# Designing a minibinder against HypA

The target comes from Chlorobium phaeovibrioides and is annotated as HypA, a nickel chaperone for hydrogenase maturation. Its site consists mostly of loops, including a stretch at the end of the chain.

Target sequence: MLIFDVTCSSCLFSPGTFAREGSMYVVDDDGTRVRCMHPLEHKAIEAVLGKDAGVDIVKRRTGRQHQWLCFRCSGVSELDSQVDRVGCALCGSSVGRFFYDLDGRPCPSCGEGPMKVVETGLVS

Starting binder, 72 residues: MRVRVNVIRDSQNPRLGAITLRDAEGGEATFALPLPSPGMTRREAKRYLRRLAREEAPAFLAAFREYLRSRQ

The predicted pose of the binder on its target:
Amino acid sequence: MLIFDVTCSSCLFSPGTFAREGSMYVVDDDGTRVRCMHPLEHKAIEAVLGKDAGVDIVKRRTGRQHQWLCFRCSGVSELDSQVDRVGCALCGSSVGRFFYDLDGRPCPSCGEGPMKVVETGLVS
Amino acid sequence: MRVRVNVIRDSQNPRLGAITLRDAEGGEATFALPLPSPGMTRREAKRYLRRLAREEAPAFLAAFREYLRSRQ
């Protein structure tokens, strides 16, 4: 999976890097999401669920999340659009965008942009 | 297949491990991943990355092949 950087072309605002496919996560027994790093997703799942976890448990406890930028506080949330309310985990605002949808759009910091999404040359 | 390791930075993560795979035909991919401790020296980090690449070689090789296939 390619890693992209997203940056305002007019000011220095840069909310960070992302993969367009997002990242896998696994939910532990406490309900906490643990990020699975590509290509070691199996190792992360085993660390959380154990080596003996059945296919059905793995399917129930895994998902895919994407980074979402809050326009109110500039906070970044990792959201699974299949199960999460789309909004800021820090301040509660619903005004924002996923990183993969920022290319060519106005910068939330300076109002100009446009935001540019550029390959970093890294895989993850 | 050749494997190289390094410690790199990106805009959000000041220290990441990098594992680069290169095949005989010039296909290349660099995988970025977290280091297990922020206090690792560069030498310790490289040793860790070499061990990881060796121990998890099937996973890295599969991801490398999938990556190259996707860029056709």

All structures and outcomes here are computed predictions, untested by experiment.

The binder's third strand makes backbone hydrogen bonds with target Val123, while its helix covers target Pro39 and Leu40. Each trial mutates the current lead, initially the starting binder, and is compared with it. Mutated residues always belong to the binder, and the partners they touch belong to the target.

## The helix face and neighboring strands

Trial 1. Tyr67, on the helix, packs against target Leu2 and Val123. Does Tyr67→Arg raise predicted binding?

Result: It doesn't; it lowers it sharply. No reliable bound arrangement emerges. A charged, flexible side chain probably covers these nonpolar partners poorly.

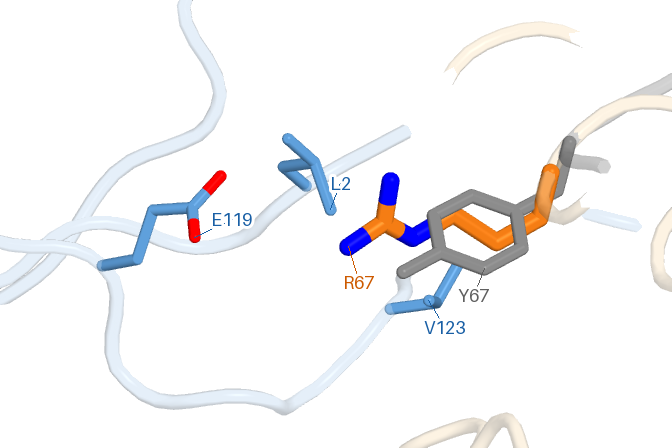
Tyr67→Arg near target Leu2, Glu119 and Val123, with the old side chain gray, the new one orange and target residues blue. The close-ups each come from a single predicted structure, whose polar contacts are dashed; the discussion ignores those that don't recur across predictions.

Trial 2. Glu25 sits in a loop with no lasting target contact. Is Glu25→Ala expected to keep, gain or lose binding?

Result: Likely to keep it. Alanine makes no steady contact either, and the lead stays unchanged.

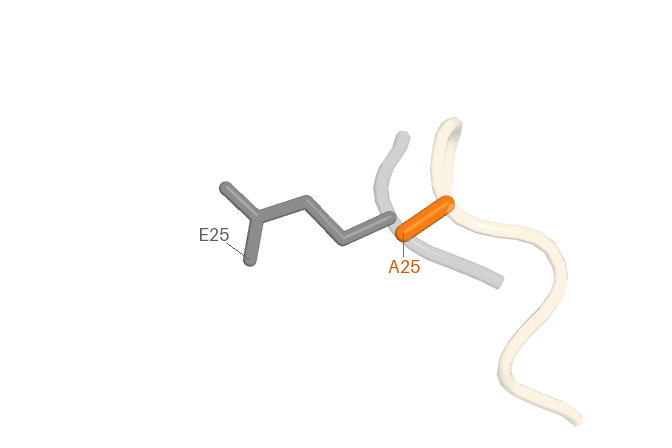
Glu25→Ala, with no target residue close enough to draw.

Trial 3. Strand residue Leu33 grazes Met37. On the helix, Glu56 packs on Leu40 and forms a salt bridge with Lys43, while Ala59 brushes Pro39 and Leu40. Up, down or flat: predicted binding after Leu33→Pro, Glu56→Lys and Ala59→Ser?

Result: Far down. The binder finds no convincing placement. Proline may distort the strand and lysine may repel Lys43, but the effects are not separated.

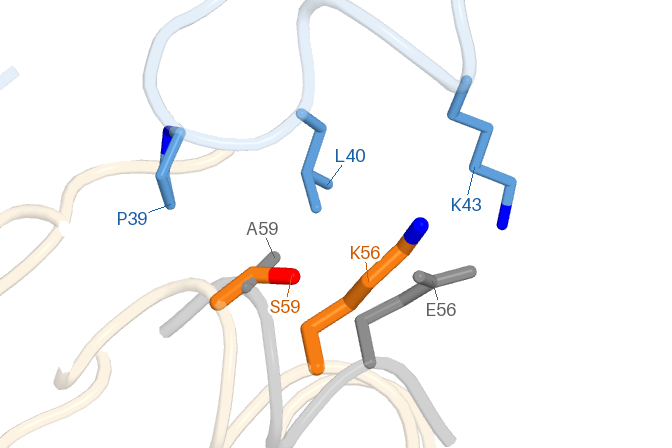
Glu56→Lys and Ala59→Ser, laid onto the earlier pose, near target Pro39, Leu40 and Lys43.

Trial 4. On the strands, Ile8 packs against Leu122, and Phe31 against Pro39 and Val123; helix residue Arg71 skims Leu2 and Glu119. Do Ile8→Leu, Phe31→Trp and Arg71→Gln give the target a stronger predicted partner?

Result: No, a weaker one. Its placement is uncertain. Tryptophan might crowd the space that phenylalanine fills, though either other mutation could contribute.

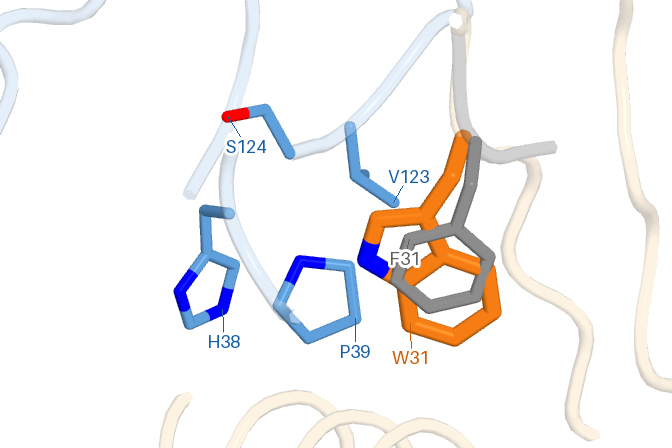
Phe31→Trp near target His38, Pro39, Val123 and Ser124.

Trial 5. Strand residue Thr30 packs on Leu122 and bonds through its backbone to Val123. Helix residue Phe60 covers Pro39 and Leu40. Is predicted binding impaired by Thr30→Val with Phe60→Arg?

Result: Yes, severely. No dependable complex is modelled. Valine resembles threonine in shape, so a charge against the nonpolar patch is the likelier, though unproven, cause.

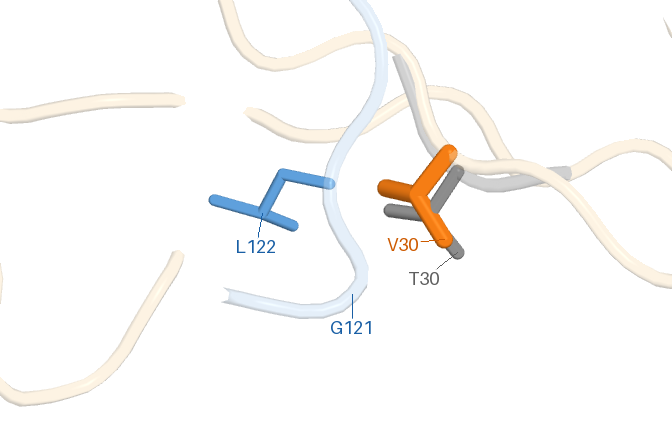
Thr30→Val, laid onto the earlier pose, near target Gly121 and Leu122.

Trial 6. Helix residue Leu52 packs on Leu40, while Leu33 lightly touches Met37, and Ala59 just reaches Pro39 and Leu40. Is predicted binding preserved with Leu33→Phe, Leu52→Phe and Ala59→Leu?

Result: No, it is greatly reduced. The binder has no well-defined position. Three larger side chains together may overfill the interface.

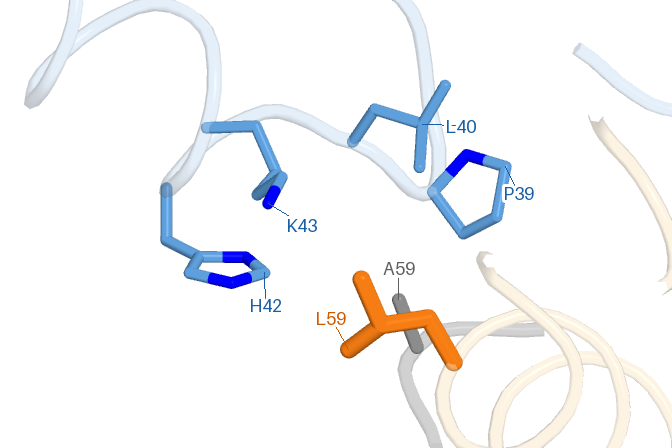
Ala59→Leu near target Pro39, Leu40, His42 and Lys43.

Trial 7. Glu56 lies against Leu40 and pairs with Lys43. Does Glu56→Trp raise predicted binding?

Result: It doesn't; binding is flat. Tryptophan packs on both residues, and binder Leu52 now reaches Lys43. Packing may compensate for the lost salt bridge. The lead keeps Glu56.

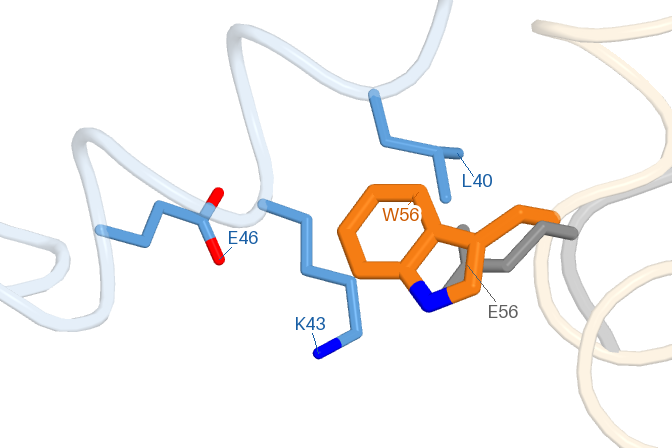
Glu56→Trp near target Leu40, Lys43 and Glu46.

## Around the binder's first loop and along the helix

Trial 8. Binder Pro14, in the second strand, has no steady target contact. Should we expect Pro14→Ala to keep, gain or lose binding?

Result: Likely to gain it. Ala14 also stays off the target, but binder Ser11 now hydrogen-bonds to Asp5, and binder Gln12 to the backbone of target Ser14. Removing proline's constraint may let the adjoining loop settle differently. This becomes the current lead.

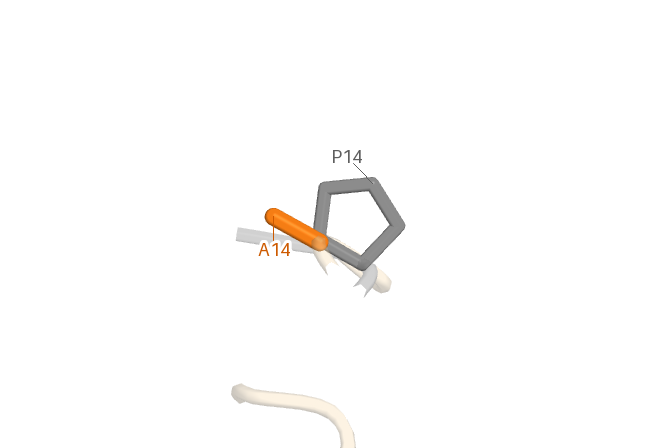
Pro14→Ala, with no target residue near enough to show.

Trial 9. Ala59 makes only glancing contact with Pro39 and Leu40. Is predicted binding up, down or flat after Ala59→Ser?

Result: Flat. Serine makes the same faint contacts and is not adopted. Its harmlessness here points toward the other two mutations in trial 3.

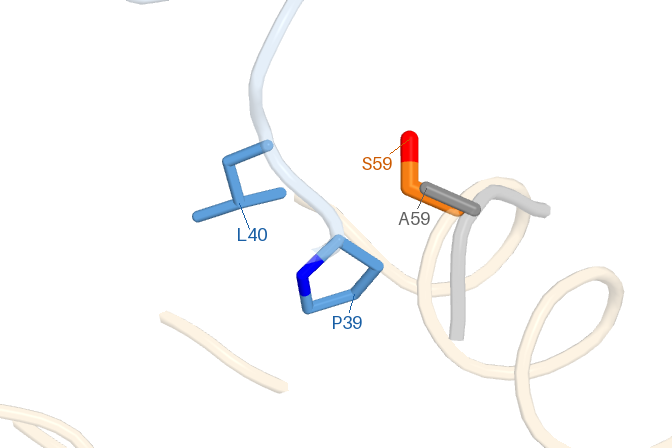
Ala59→Ser beside target Pro39 and Leu40.

Trial 10. Loop residue Gln12 hydrogen-bonds to the backbone of target Ser14. Does Gln12→Ser make a stronger predicted partner?

Result: No, a weaker one. Serine loses the bond and only brushes Ser14 and Gly16, probably because it is too short.

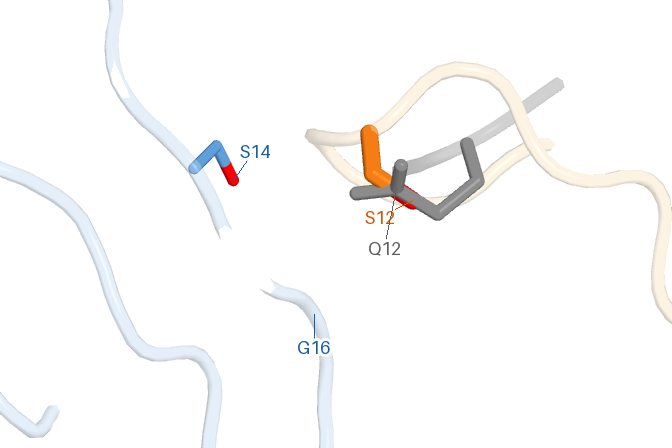
Gln12→Ser near target Ser14 and Gly16.

Trial 11. Tyr67 rests on Leu2 and Val123. Does Tyr67→Phe impair predicted binding?

Result: No, it is preserved. Phenylalanine keeps both contacts, suggesting that the ring matters more than the hydroxyl. The lead retains tyrosine.

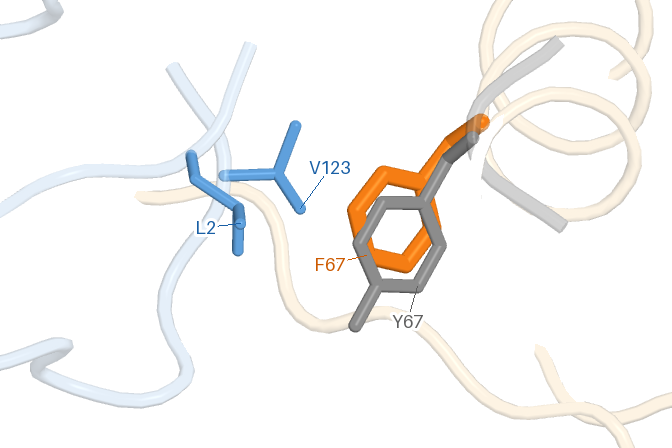
Tyr67→Phe beside target Leu2 and Val123.

## The loop and the third strand

Trial 12. Gln12 bonds to target Ser14's backbone; Thr30 packs on Leu122 and pairs with Val123's backbone. Is predicted binding preserved with Gln12→Arg and Thr30→Ile?

Result: Preserved and improved. Arg12 keeps the backbone bond and adds a salt bridge with Asp5, another bond to Ser14 and packing on Gly16. Ile30 retains threonine's contacts, and binder Phe31 gains Ser124. Arginine's reach and isoleucine's nonpolar surface could both help, and both enter the lead.

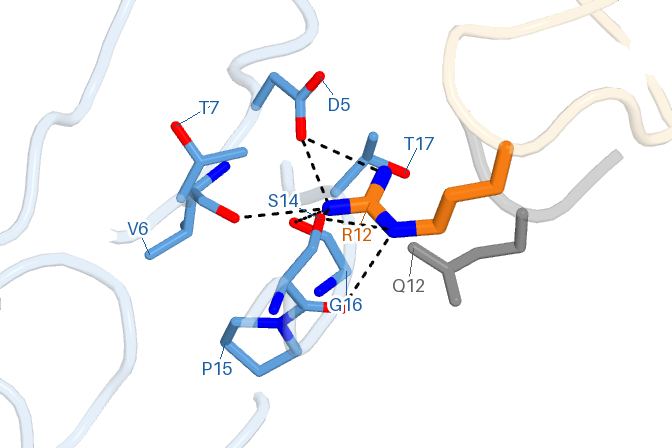
Gln12→Arg near target Asp5, Thr7 and the Ser14–Thr17 loop.

Trial 13. Arg12 engages Asp5, Ser14 and Gly16. Does Arg12→Tyr raise predicted binding?

Result: It doesn't; it lowers it. Tyrosine holds Ser14 and Gly16 but loses Asp5. Binder Ser11 also loses Asp5, and Phe31 loses Ser124. The loop's hold on that aspartate seems to matter.

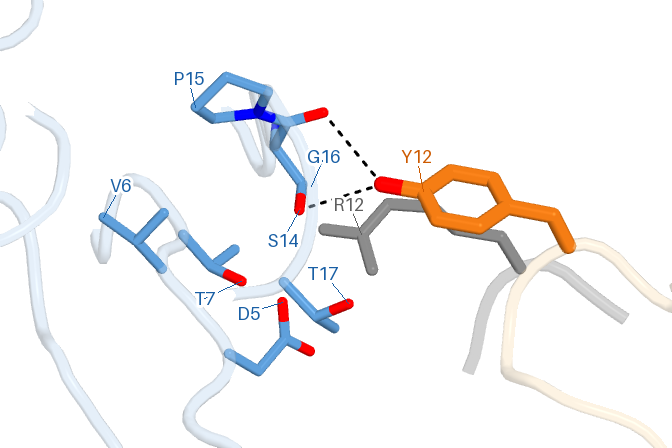
Arg12→Tyr near target Asp5, Thr7 and the Ser14–Thr17 loop.

Trial 14. Arg12 contacts Asp5, Ser14 and Gly16, Leu33 now packs on Met37, and Phe60 covers Pro39 and Leu40. Are Arg12→Lys, Leu33→Phe and Phe60→Ala together expected to keep, gain or lose binding?

Result: Likely to lose a great deal. No trustworthy pose remains. Lysine offers fewer hydrogen bonds, phenylalanine may crowd Met37 and alanine may leave a gap; any could contribute.

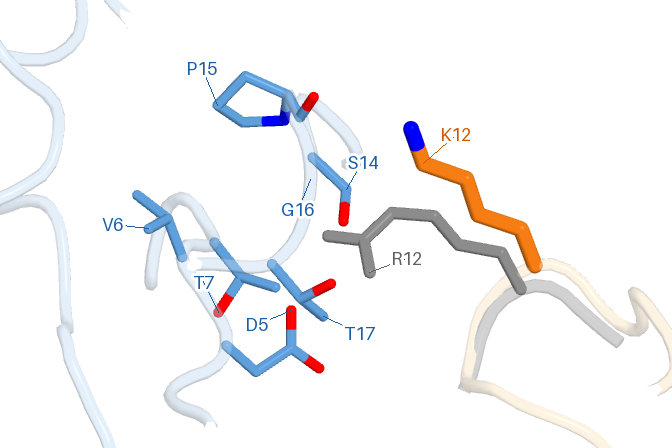
Arg12→Lys, laid onto the earlier pose, near target Asp5, Thr7 and the Ser14–Thr17 loop.

## Around target Met37, Pro39 and Leu40

Trial 15. Leu52 packs against Leu40. Up, down or flat: predicted binding after Leu52→Phe?

Result: Down. The ring touches both Leu40 and Met37, and binder Glu56 gains packing on Lys43. However, binder Pro34 loses Met37 and Phe60 loses Leu40, so the added bulk seems to displace its neighbors.

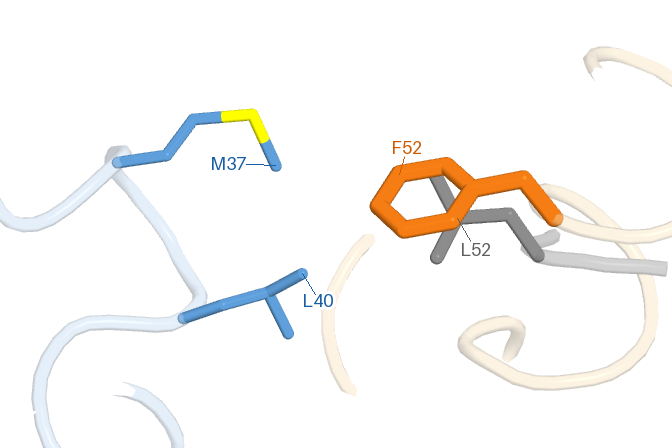
Leu52→Phe beside target Met37 and Leu40.

Trial 16. Leu33 packs on Met37, and Tyr67 on Leu2 and Val123. Do Leu33→Gln and Tyr67→Phe yield a stronger predicted partner?

Result: No, a weaker one. Phe67 keeps its contacts, but Gln33 only grazes Met37. Binder Phe31 loses Ser124, although Ala32 gains a backbone bond to it and Glu56 packs on Lys43. Since Tyr67→Phe alone is neutral in trial 11, the polar glutamine is the likelier cause.

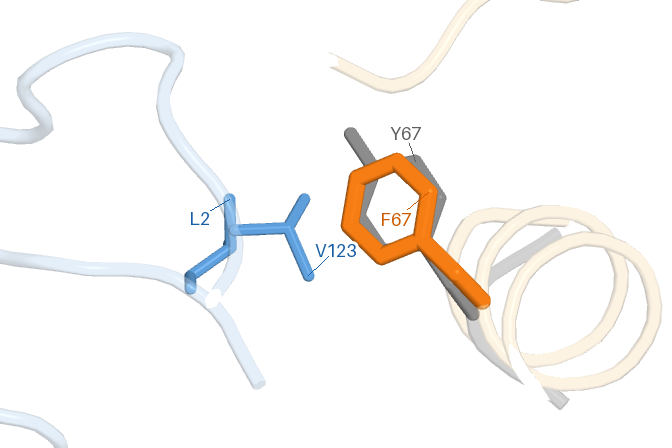
Tyr67→Phe near target Leu2 and Val123.

Trial 17. Arg12 engages Asp5, Ser14 and Gly16, helix residue Ala53 has no regular target contact, and Phe60 covers Pro39 and Leu40. Is predicted binding impaired by Arg12→Gln, Ala53→Tyr and Phe60→Leu?

Result: Not at all; it is enhanced. Gln12 hydrogen-bonds to Asp5 and Ser14 and packs on Gly16, so reaching Asp5 apparently needs no charge. Tyr53 makes no steady contact, and Leu60 packs only on Pro39. The contacts do not explain the gain, and no one mutation can be credited. All three are kept.

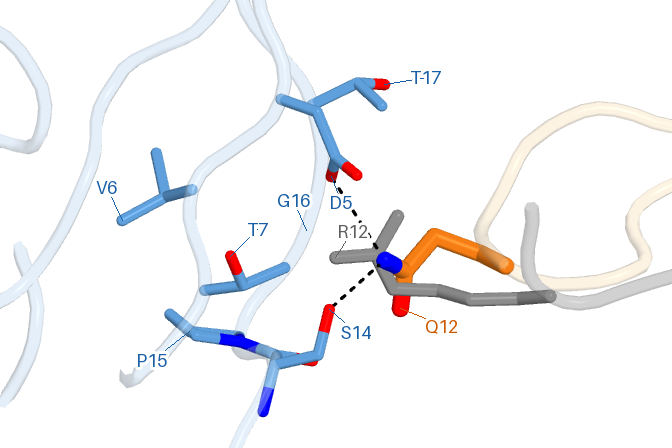
Arg12→Gln near target Asp5, Thr7 and the Ser14–Thr17 loop.

## The whole interface

The best design, from trial 17, carries Pro14→Ala, Thr30→Ile, Ala53→Tyr and Phe60→Leu, with position 12 back to glutamine. Its interface is confidently modelled, and its predicted binding is far better than the starting binder's.

Final binder: MRVRVNVIRDSQNARLGAITLRDAEGGEAIFALPLPSPGMTRREAKRYLRRLYREEAPALLAAFREYLRSRQ

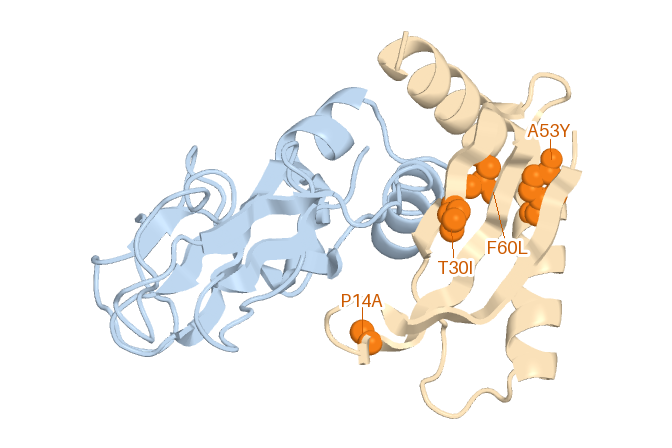
The final complex, target pale blue and binder pale orange, with side chains that differ from the start as orange spheres.

## What this target wants from a binder

The predictions favor a strand whose backbone pairs with target Val123 at binder positions 30 and 32, with Ile8, Ile30 and Ala32 packing on target Leu122 and Phe31 spanning Pro39, Val123 and Ser124.

Around target Met37, Pro39 and Leu40, they favor nonpolar side chains of moderate size: binder Leu33, Pro34, Leu52, Leu60 and Ala63. Position 56 can meet target Lys43 with glutamate or tryptophan, and position 59 accepts alanine or serine. Position 67 suits an aromatic ring against target Leu2 and Val123.

In the loop, they favor Ser11 and a long, flexible hydrogen-bonding residue at 12, glutamine or arginine, reaching target Asp5 and Ser14, with alanine at binder position 14.

They disfavor arginine at 67, serine or tyrosine at 12, phenylalanine at 52 and probably glutamine at 33. Proline or phenylalanine at 33, tryptophan at 31, lysine at 56, leucine at 59 and arginine or alanine at 60 also warrant caution, though these are tested only in combination.